Side-chain variants of a nanobody against a cupin protein

The target was a Cupin type-2 domain-containing protein.

Target sequence: MNKSPINKSDIHPINPLKGVYRKTLIYNDSVMLCHFTLEKNANIPMHSHKENQIGYVIKGQIKFLTDDNEFIVKEGDSYIFNSNEKHGALILENAEIIDIFNPSRQDYI

Starting nanobody, numbered sequentially along the chain: QLQLVESGGGLVQAGGSMRLSCAASRNIEYYTMGWHRQAPGKQRELVAKITYGGSNYADSVKGRFTISRDNTKNTVYLQMNSLKVEDTAVYYCAAKNLLSGEKYWGQGTQVTVSS

Co-folded model of the target and the binder:
């Protein structure tokens, strides 16, 4: 069912939180690619999950928070959160990102 | 730790209505909240779920059941109308953290629909 190619325009977004729109694009058991559209001022509270997470900023600006640190990412930046690493986000400018999870997040299917 | 306590179950005649409540011990804003049920001899099945973006229902209950929530009271409701004998089950409140994926269950409340 989830076969190449997948265009994000063919995927209906899930709106789990205010200002957060997720498209689960393509995946197998080991890796998952998601696209997010994020509205300015959206808040993603501190949380963790077992899946490793790599991301890339297509456009916009995001402040990420960890237990001991915060950093801002913008267009072209990449980031990583290791398994169970606590993190949160505040959307500073309307953003689009892709996130990759390893293993796949079953709760996003 | 999120704790969920169901209430509102009991005995009701077919065609009747009943409202279930689920009180959460913490803010439910960042969770998918839902109701599942388990009838005698059957596996537990999803009945309804709700997030900020909307709600979804099992086909067997569409048009008869309505899930809703009040974030200020940390409470989720299941309004059940036009009840059928087939709706007889233990109903469980469930929560899934939208960010972590961690799941929590209540202890269940019995709903019995008599003919």
């Amino acid at each position: 069912m989830n076969k190449s190619p997948i265009n994000k325009s063919d995927i209906h977004p899930i709106n789990p939180l205010k200002g957060v729109y997720r498209k689960t694009l393509i995946y197998n058991d080991s890796v998952m690619l998601c696209h997010f559209t994020l509205e300015k001022n959206a808040n993603i509270p501190m949380h963790s999950h077992k899946e490793n997470q790599i991301g890339y900023v297509i456009k916009g600006q995001i402040k990420f928070l960890t237990d001991d640190n915060e950093f801002i990412v913008k267009e072209g930046d990449s980031y990583i959160f290791n398994s169970n690493e606590k993190h949160g986000a505040l959307i500073l400018e309307n953003a689009e990102i892709i996130d990759i999870f390893n293993p796949s997040r079953q709760d996003y299917i | 730790q999120l704790q969920l306590v169901e209430s509102g179950g009991g005995l009701v005649q077919a065609g009747g209505s009943m409202r279930l409540s689920c009180a959460a011990s913490r803010n439910i804003e960042y969770y998918t909240m839902g109701w599942h049920r388990q009838a005698p001899g059957k596996q537990r099945e999803l009945v309804a779920k709700i997030t900020y973006g909307g709600s979804n229902y099992a086909d067997s209950v569409k048009g008869r059941f309505t899930i809703s929530r009040d974030n200020t009271k940390n409470t989720v409701y299941l309004q059940m109308n036009s009840l059928k004998v087939e709706d007889t089950a233990v109903y469980y409140c469930a929560a899934k953290n939208l960010l972590s994926g961690e799941k929590y269950w209540g202890q269940g409340t019995q709903v019995t629909v008599s003919s």

All structures and binding outcomes described here were computed predictions, not measurements.

The first trial, G53Q, was predicted to diminish binding sharply relative to the starting design. Gly53, in the binder's CDR2 loop, had formed a backbone-to-backbone hydrogen bond with target Asn15. With glutamine there, the nanobody could not be placed reliably on the target. Glycine has no side chain and can adopt backbone angles that other residues resist, which may have suited this close approach. The starting design remained the incumbent, the best design so far.

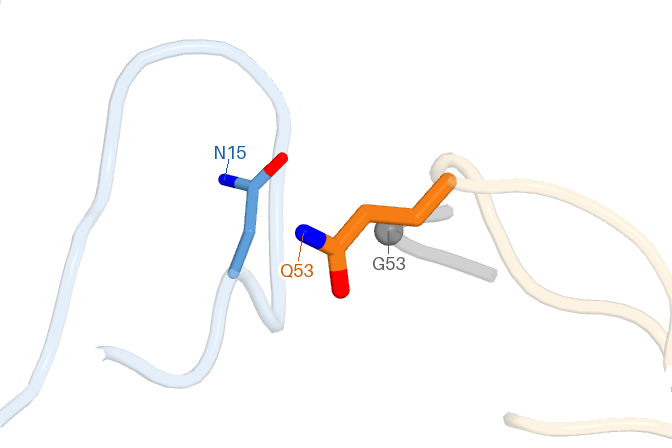
G53Q beside target Asn15, with the old residue in gray, the new one in orange and the target in blue. Each close-up shows one of several predicted models, with close polar atoms joined by dashes; the text goes by what most predictions agree on, which may be fewer bonds.

The S100F edit in trial 2 was predicted to be severely damaging. Ser100 in CDR3 had only grazed target His47, Ser48, His49, Arg105 and Asp107, and the variant had no dependable binding geometry. A large hydrophobic ring was probably a poor match for such polar surroundings.

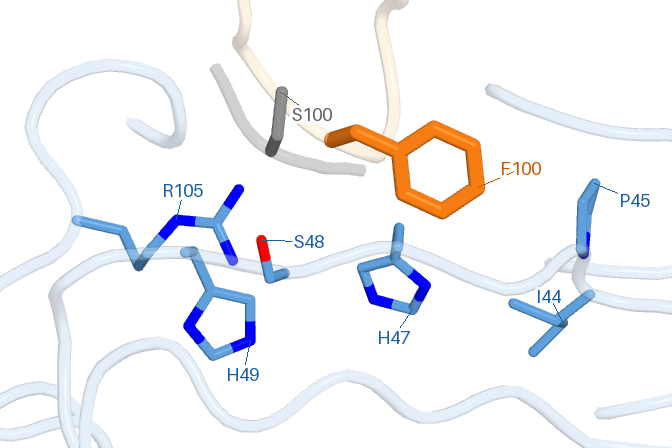
S100F among target Ile44, Pro45, His47, Ser48, His49 and Arg105.

Trial 3 combined Y52E/L99W and was predicted to diminish binding. Tyr52 in CDR2 had lain against target Asn15, Leu17 and Lys18. Leu99 in CDR3 had rested on target Ile44, Pro45 and His47, while its backbone hydrogen-bonded to target Arg105. The variant's position on the target was uncertain, and because two patches changed together, neither edit could be blamed alone.

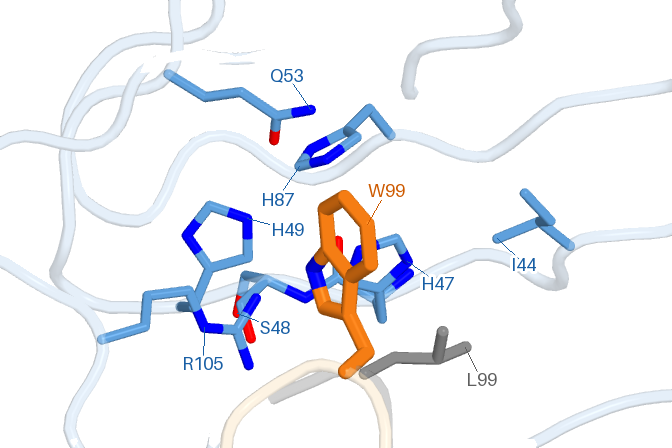
L99W laid onto the earlier design's pose, near target Ile44, His47, Ser48, His49 and Arg105.

In trial 4, L98V was predicted to boost binding greatly. Valine kept the contacts that this CDR3 leucine had made with target Pro16 and Leu17, and the binder's neighboring Leu99 now reached Leu17 too. The shorter, beta-branched side chain may have let the loop settle more snugly against this nonpolar patch. The variant became the incumbent.

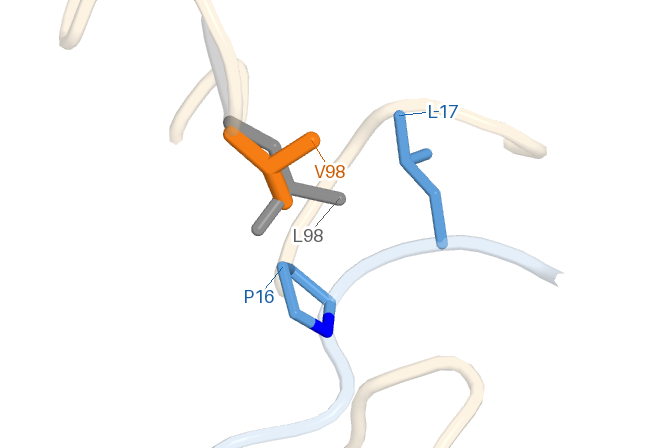
L98V against target Pro16 and Leu17.

The pair E29Q/G101H, in trial 5, was predicted to be damaging. Position 29 in CDR1 only brushed target Leu17 before and after. In CDR3, Gly101 had skimmed target Arg105 and Asp107, whereas histidine lay against target His49 and Glu51 and hydrogen-bonded to the latter. These added contacts did not explain the decline.

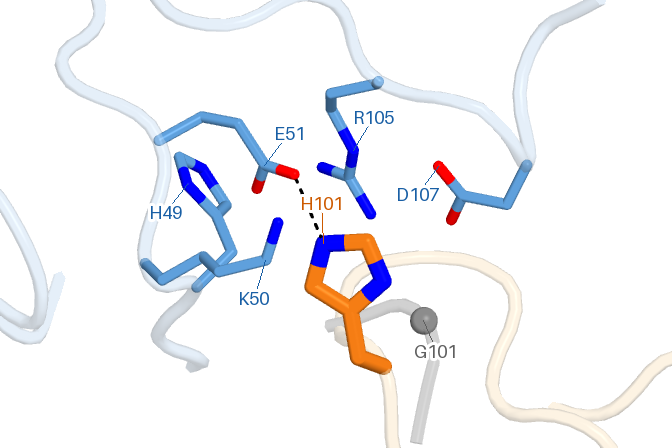
G101H with target His49, Lys50, Glu51, Arg105 and Asp107.

Trial 6 introduced E29Y/G53S, which was predicted to diminish binding. Binder Tyr29 turned a glancing contact with target Leu17 into close packing and added a hydrogen bond to the backbone of target Lys18. Binder Ser53 rested against target Asn15 but lacked the backbone hydrogen bond that glycine had made. That loss may have outweighed the new contacts in CDR1, although the edits were not tested separately.

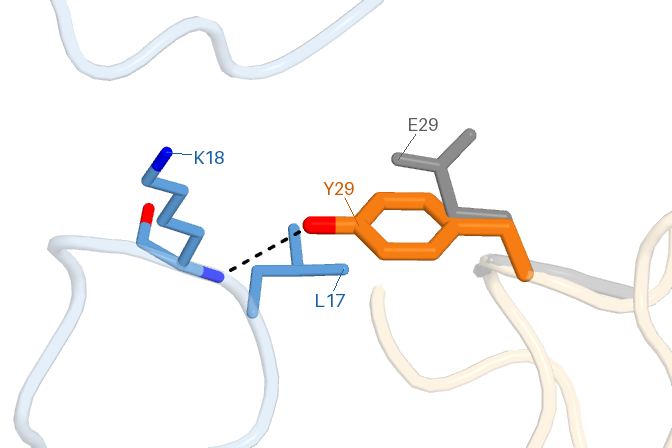
E29Y beside target Leu17 and Lys18.

K96L, the edit in trial 7, was predicted to be advantageous. Both lysine and leucine at this CDR3 position lay against target Asp107, while binder Leu99 lost its contacts with target Leu17 and Ile44. Lysine might seem the natural partner for aspartate, but no salt bridge had been modelled, so leucine may have avoided the cost of partly burying a charge. The contacts alone did not account for the gain. The new incumbent carried Leu96 and Val98.

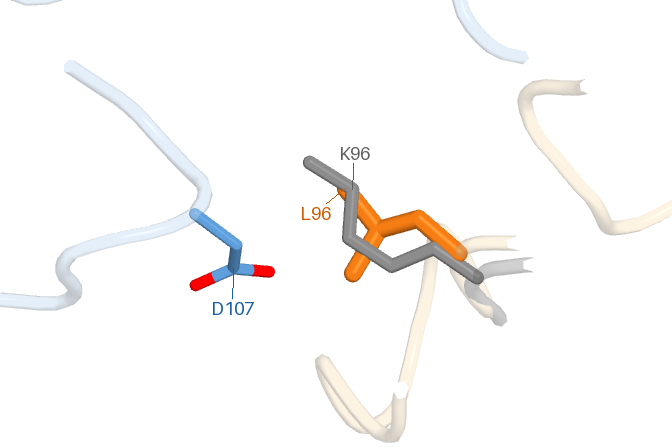
K96L next to target Asp107.

In trial 8, N97K was predicted to diminish binding. Asn97 in CDR3 had made marginal contact with target Asp107, and lysine found no lasting partner despite its complementary charge. Binder Leu99 regained target Leu17 and Ile44, so those contacts were evidently no guarantee of improvement. The cause may have lain in the shape of the loop.

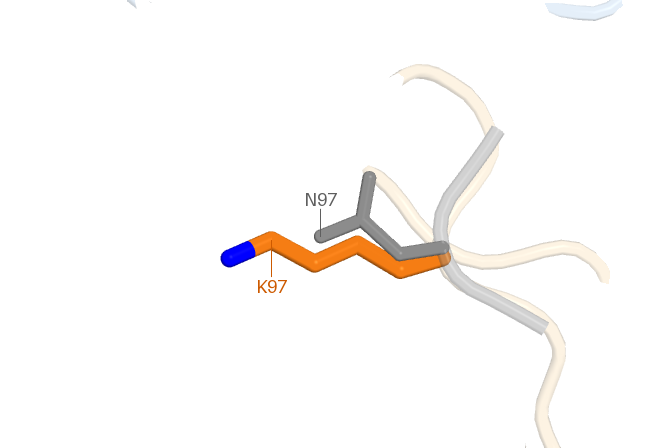
N97K, with no target residue near enough to be drawn.

Trial 9 tested Y52F/S100F, and the pair was predicted to be highly damaging. It removed the hydroxyl from the binder ring that lay along target Asn15, Leu17 and Lys18, and again put phenylalanine where serine had grazed the polar patch around target His49. No reliable complex emerged. S100F had done similar harm alone, making it the likelier cause and leaving the value of the tyrosine hydroxyl unresolved.

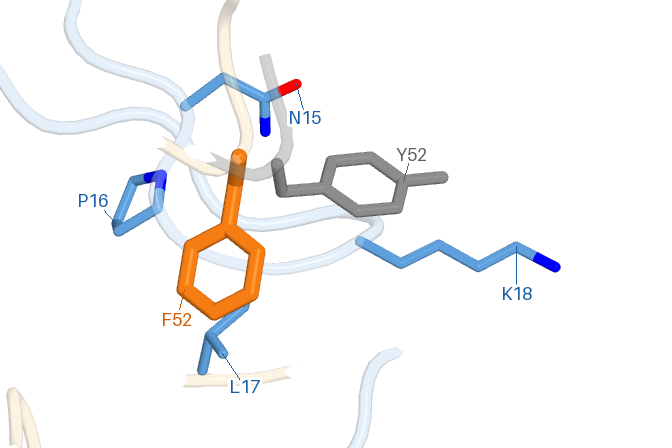
Y52F laid onto the earlier design's pose, with target Asn15, Pro16, Leu17 and Lys18.

For trial 10, T51Y/L96V was predicted to boost binding. Thr51 in CDR2 had scarcely reached target Asn15, whereas tyrosine packed against target Ile14, and binder Tyr52 gained a backbone-to-backbone hydrogen bond with Asn15. Binder Val96 kept the contact with target Asp107. An aromatic ring covering a hydrophobic side chain was a plausible source of the gain, but the smaller residue at 96 could also have contributed. Both edits joined Val98 in the incumbent.

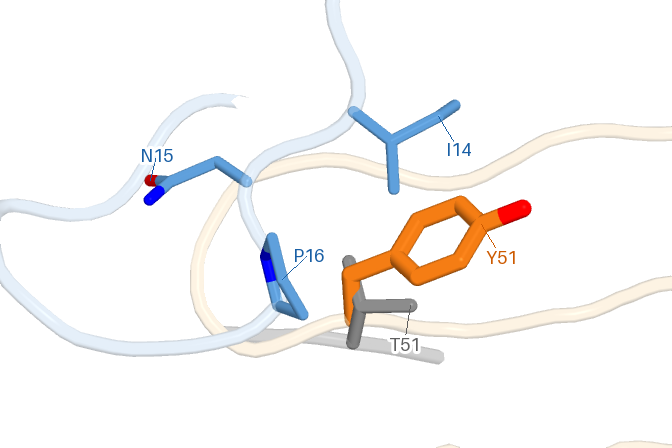
T51Y alongside target Ile14, Asn15 and Pro16.

E102D, in trial 11, was predicted to be tolerated, with binding essentially unchanged. Neither glutamate nor aspartate at this CDR3 position made a persistent contact with the target, so shortening the side chain presumably altered little at the interface. The edit was not carried forward.

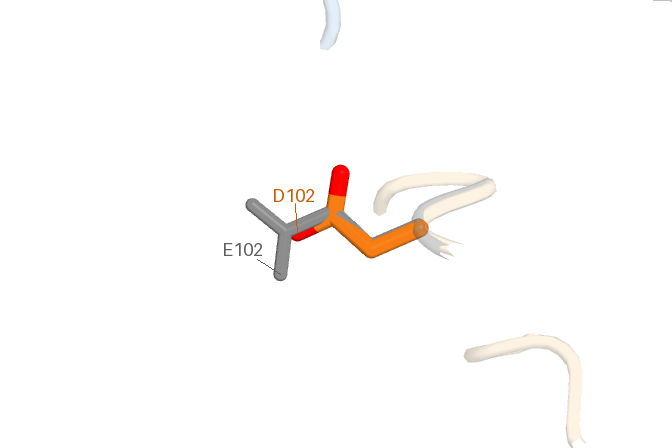
E102D, with no target residue within drawing distance.

Trial 12 made the edit L99F, which was predicted to leave binding about the same. Phenylalanine preserved leucine's packing with target Pro45 and His47 and its backbone hydrogen bond to target Arg105. It also reached target Leu17 and Ile44, while binder Val98 lost contact with Leu17. The site appeared to accept either hydrophobic residue by redistributing the packing, and the incumbent kept Leu99.

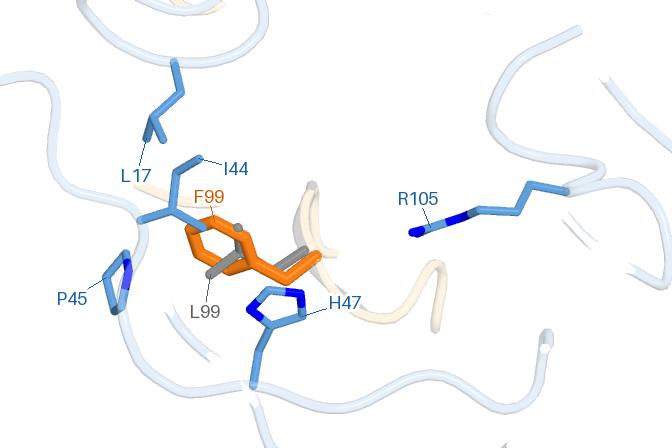
L99F among target Leu17, Ile44, Pro45, His47 and Arg105.

In trial 13, G101P was predicted to diminish binding steeply. Where glycine had made only light contact, proline pressed against target His49, Arg105 and Asp107, and binder Ser100 gained a hydrogen bond to the backbone of target Ser48. However, binder Val96 parted from Asp107, and the backbone of binder Leu99 lost its bond to Arg105. Proline's rigid ring probably forced CDR3 into a less suitable shape.

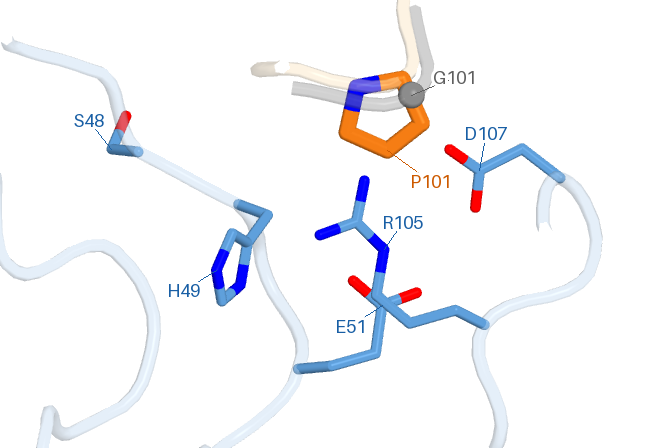
G101P with target Ser48, His49, Glu51, Arg105 and Asp107.

The G53Y edit of trial 14 was predicted to be damaging. Tyrosine retained the backbone hydrogen bond with target Asn15 and added packing against that residue, so a missing bond could not explain the result. Taken with the glutamine and serine variants, it suggested that CDR2 depended on glycine's small size or backbone freedom.

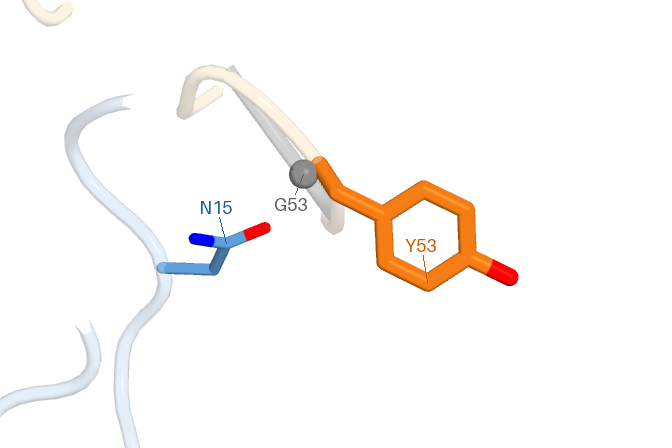
G53Y beside target Asn15.

Trial 15, Y52D, was predicted to be strongly damaging. Binder Tyr52 had stretched across target Asn15, Pro16, Leu17 and Lys18, with a backbone hydrogen bond to Asn15. Aspartate lost the bond and only brushed those residues. A short, charged side chain apparently could not replace the broad aromatic surface, even with the positive charge of target Lys18 nearby.

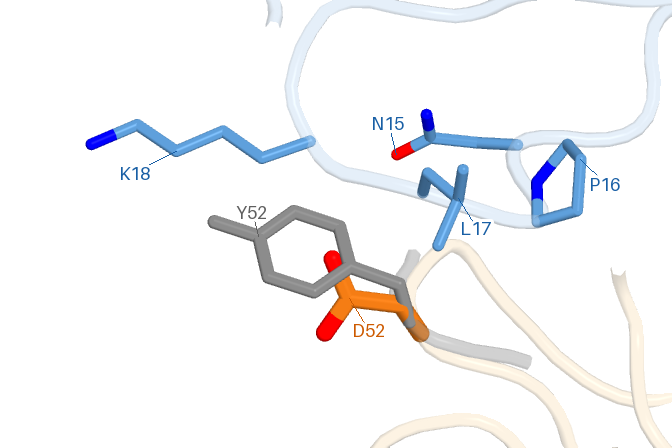
Y52D facing target Asn15, Pro16, Leu17 and Lys18.

In trial 16, S55T/V96K was predicted to diminish binding. Position 55 in CDR2 had no stable target contact as either serine or threonine. Binder Lys96 lay against target Asp107 as valine had, and binder Leu99 picked up target Leu17 and Ile44, but binder Tyr52 lost its backbone bond to target Asn15. The result agreed with trial 7 in disfavoring lysine at 96, although an effect of S55T could not be excluded.

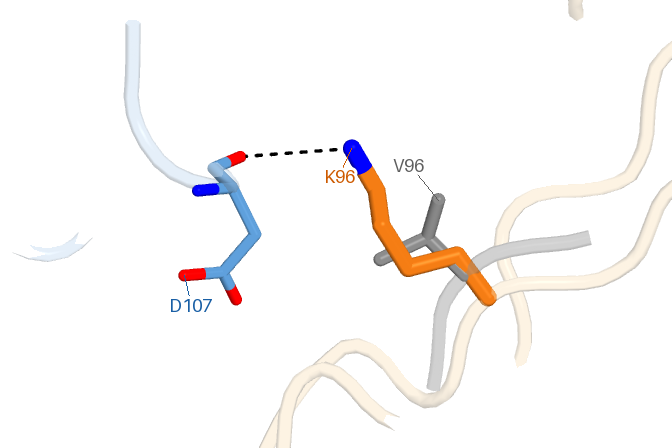
V96K next to target Asp107.

G101M, tested in trial 17, was predicted to diminish binding severely. Methionine packed against target Arg105, Asp107 and Tyr108, where glycine had merely skimmed the first two. Variants bearing histidine, proline and methionine at binder position 101 had now all added contact there and fared worse, which suggested that the loop needed glycine's flexibility or lack of bulk.

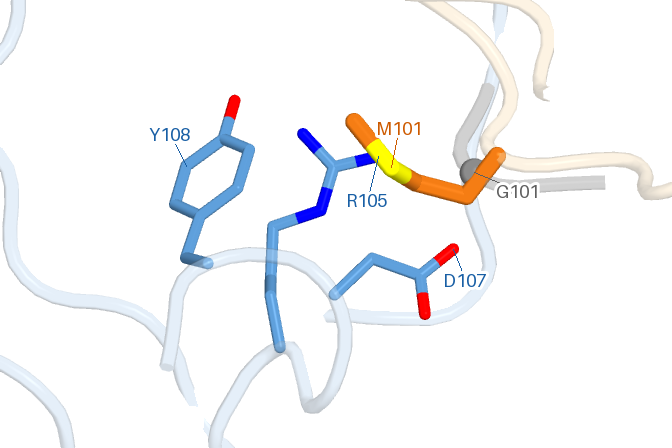
G101M against target Arg105, Asp107 and Tyr108.

Trial 18 paired K49V/S100H and was predicted to be tolerated, with no clear gain. Valine at position 49 in CDR2 gave up lysine's faint contact with target Ile109. Binder His100 stayed in light contact with target Ser48, His49 and Arg105, though no longer His47, and the backbone of binder Gly53 gained a hydrogen bond to target Asn15. Since histidine was accepted in this pair, polarity may have mattered more than size at position 100. The incumbent was retained.

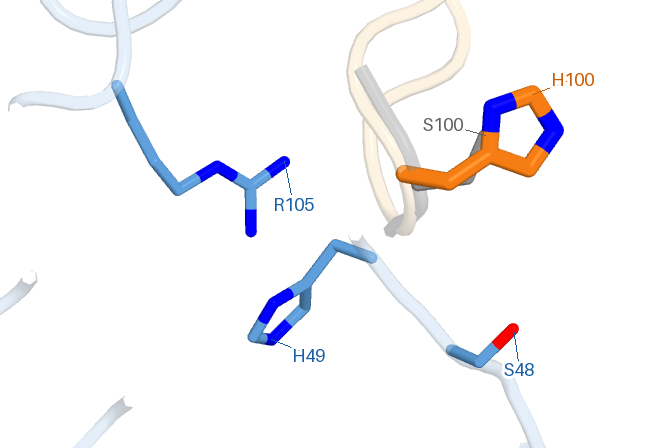
S100H near target Ser48, His49 and Arg105.

In trial 19, Y30V/S100L was predicted to be very damaging. Tyr30 in CDR1 had bridged target Leu17 and Pro45, while binder Ser100 had bordered the polar patch around target His49. The variant could not be positioned with confidence. Valine may have been too short to span the gap, or leucine too hydrophobic for its surroundings, and the trial did not distinguish the two.

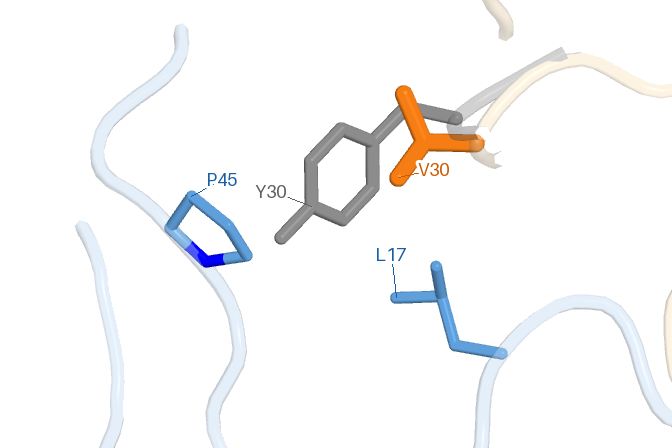
Y30V laid onto the earlier design's pose, with target Leu17 and Pro45.

The best design overall was the incumbent from trial 10, which differed from the start by T51Y/K96V/L98V. It was predicted to bind far better than the starting nanobody, and its interface was modelled with confidence.

Final sequence: QLQLVESGGGLVQAGGSMRLSCAASRNIEYYTMGWHRQAPGKQRELVAKIYYGGSNYADSVKGRFTISRDNTKNTVYLQMNSLKVEDTAVYYCAAVNVLSGEKYWGQGTQVTVSS

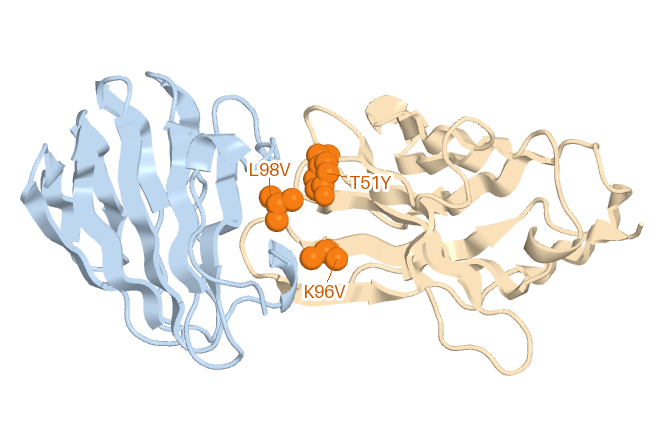
The whole final complex, with the target in pale blue, the binder in pale orange and the side chains that differ from the start as orange spheres.

The predictions favored a binder that covered the target loop from Ile14 to Lys18 with aromatic and compact hydrophobic side chains. Binder Tyr52 lay along that loop, Tyr51 covered target Ile14, and Tyr30 linked target Leu17 with Pro45, while the backbones of binder Tyr52 and Gly53 bonded to target Asn15. Of these tyrosines, only Tyr52 was tested by a single edit. In CDR3, the predictions preferred valine to leucine at 98, facing target Pro16 and Leu17, and valine or leucine to lysine at 96, beside target Asp107. Either leucine or phenylalanine served at 99, resting on target Pro45 and His47 with a backbone bond to target Arg105.

The predictions also favored keeping glycine at binder positions 53 and 101 and a polar residue, serine or possibly histidine, at 100. They disfavored acidic residues at 52, bulky hydrophobic residues at 100 and lysine at 97. Replacing either glycine to gain contact with the target never improved predicted binding.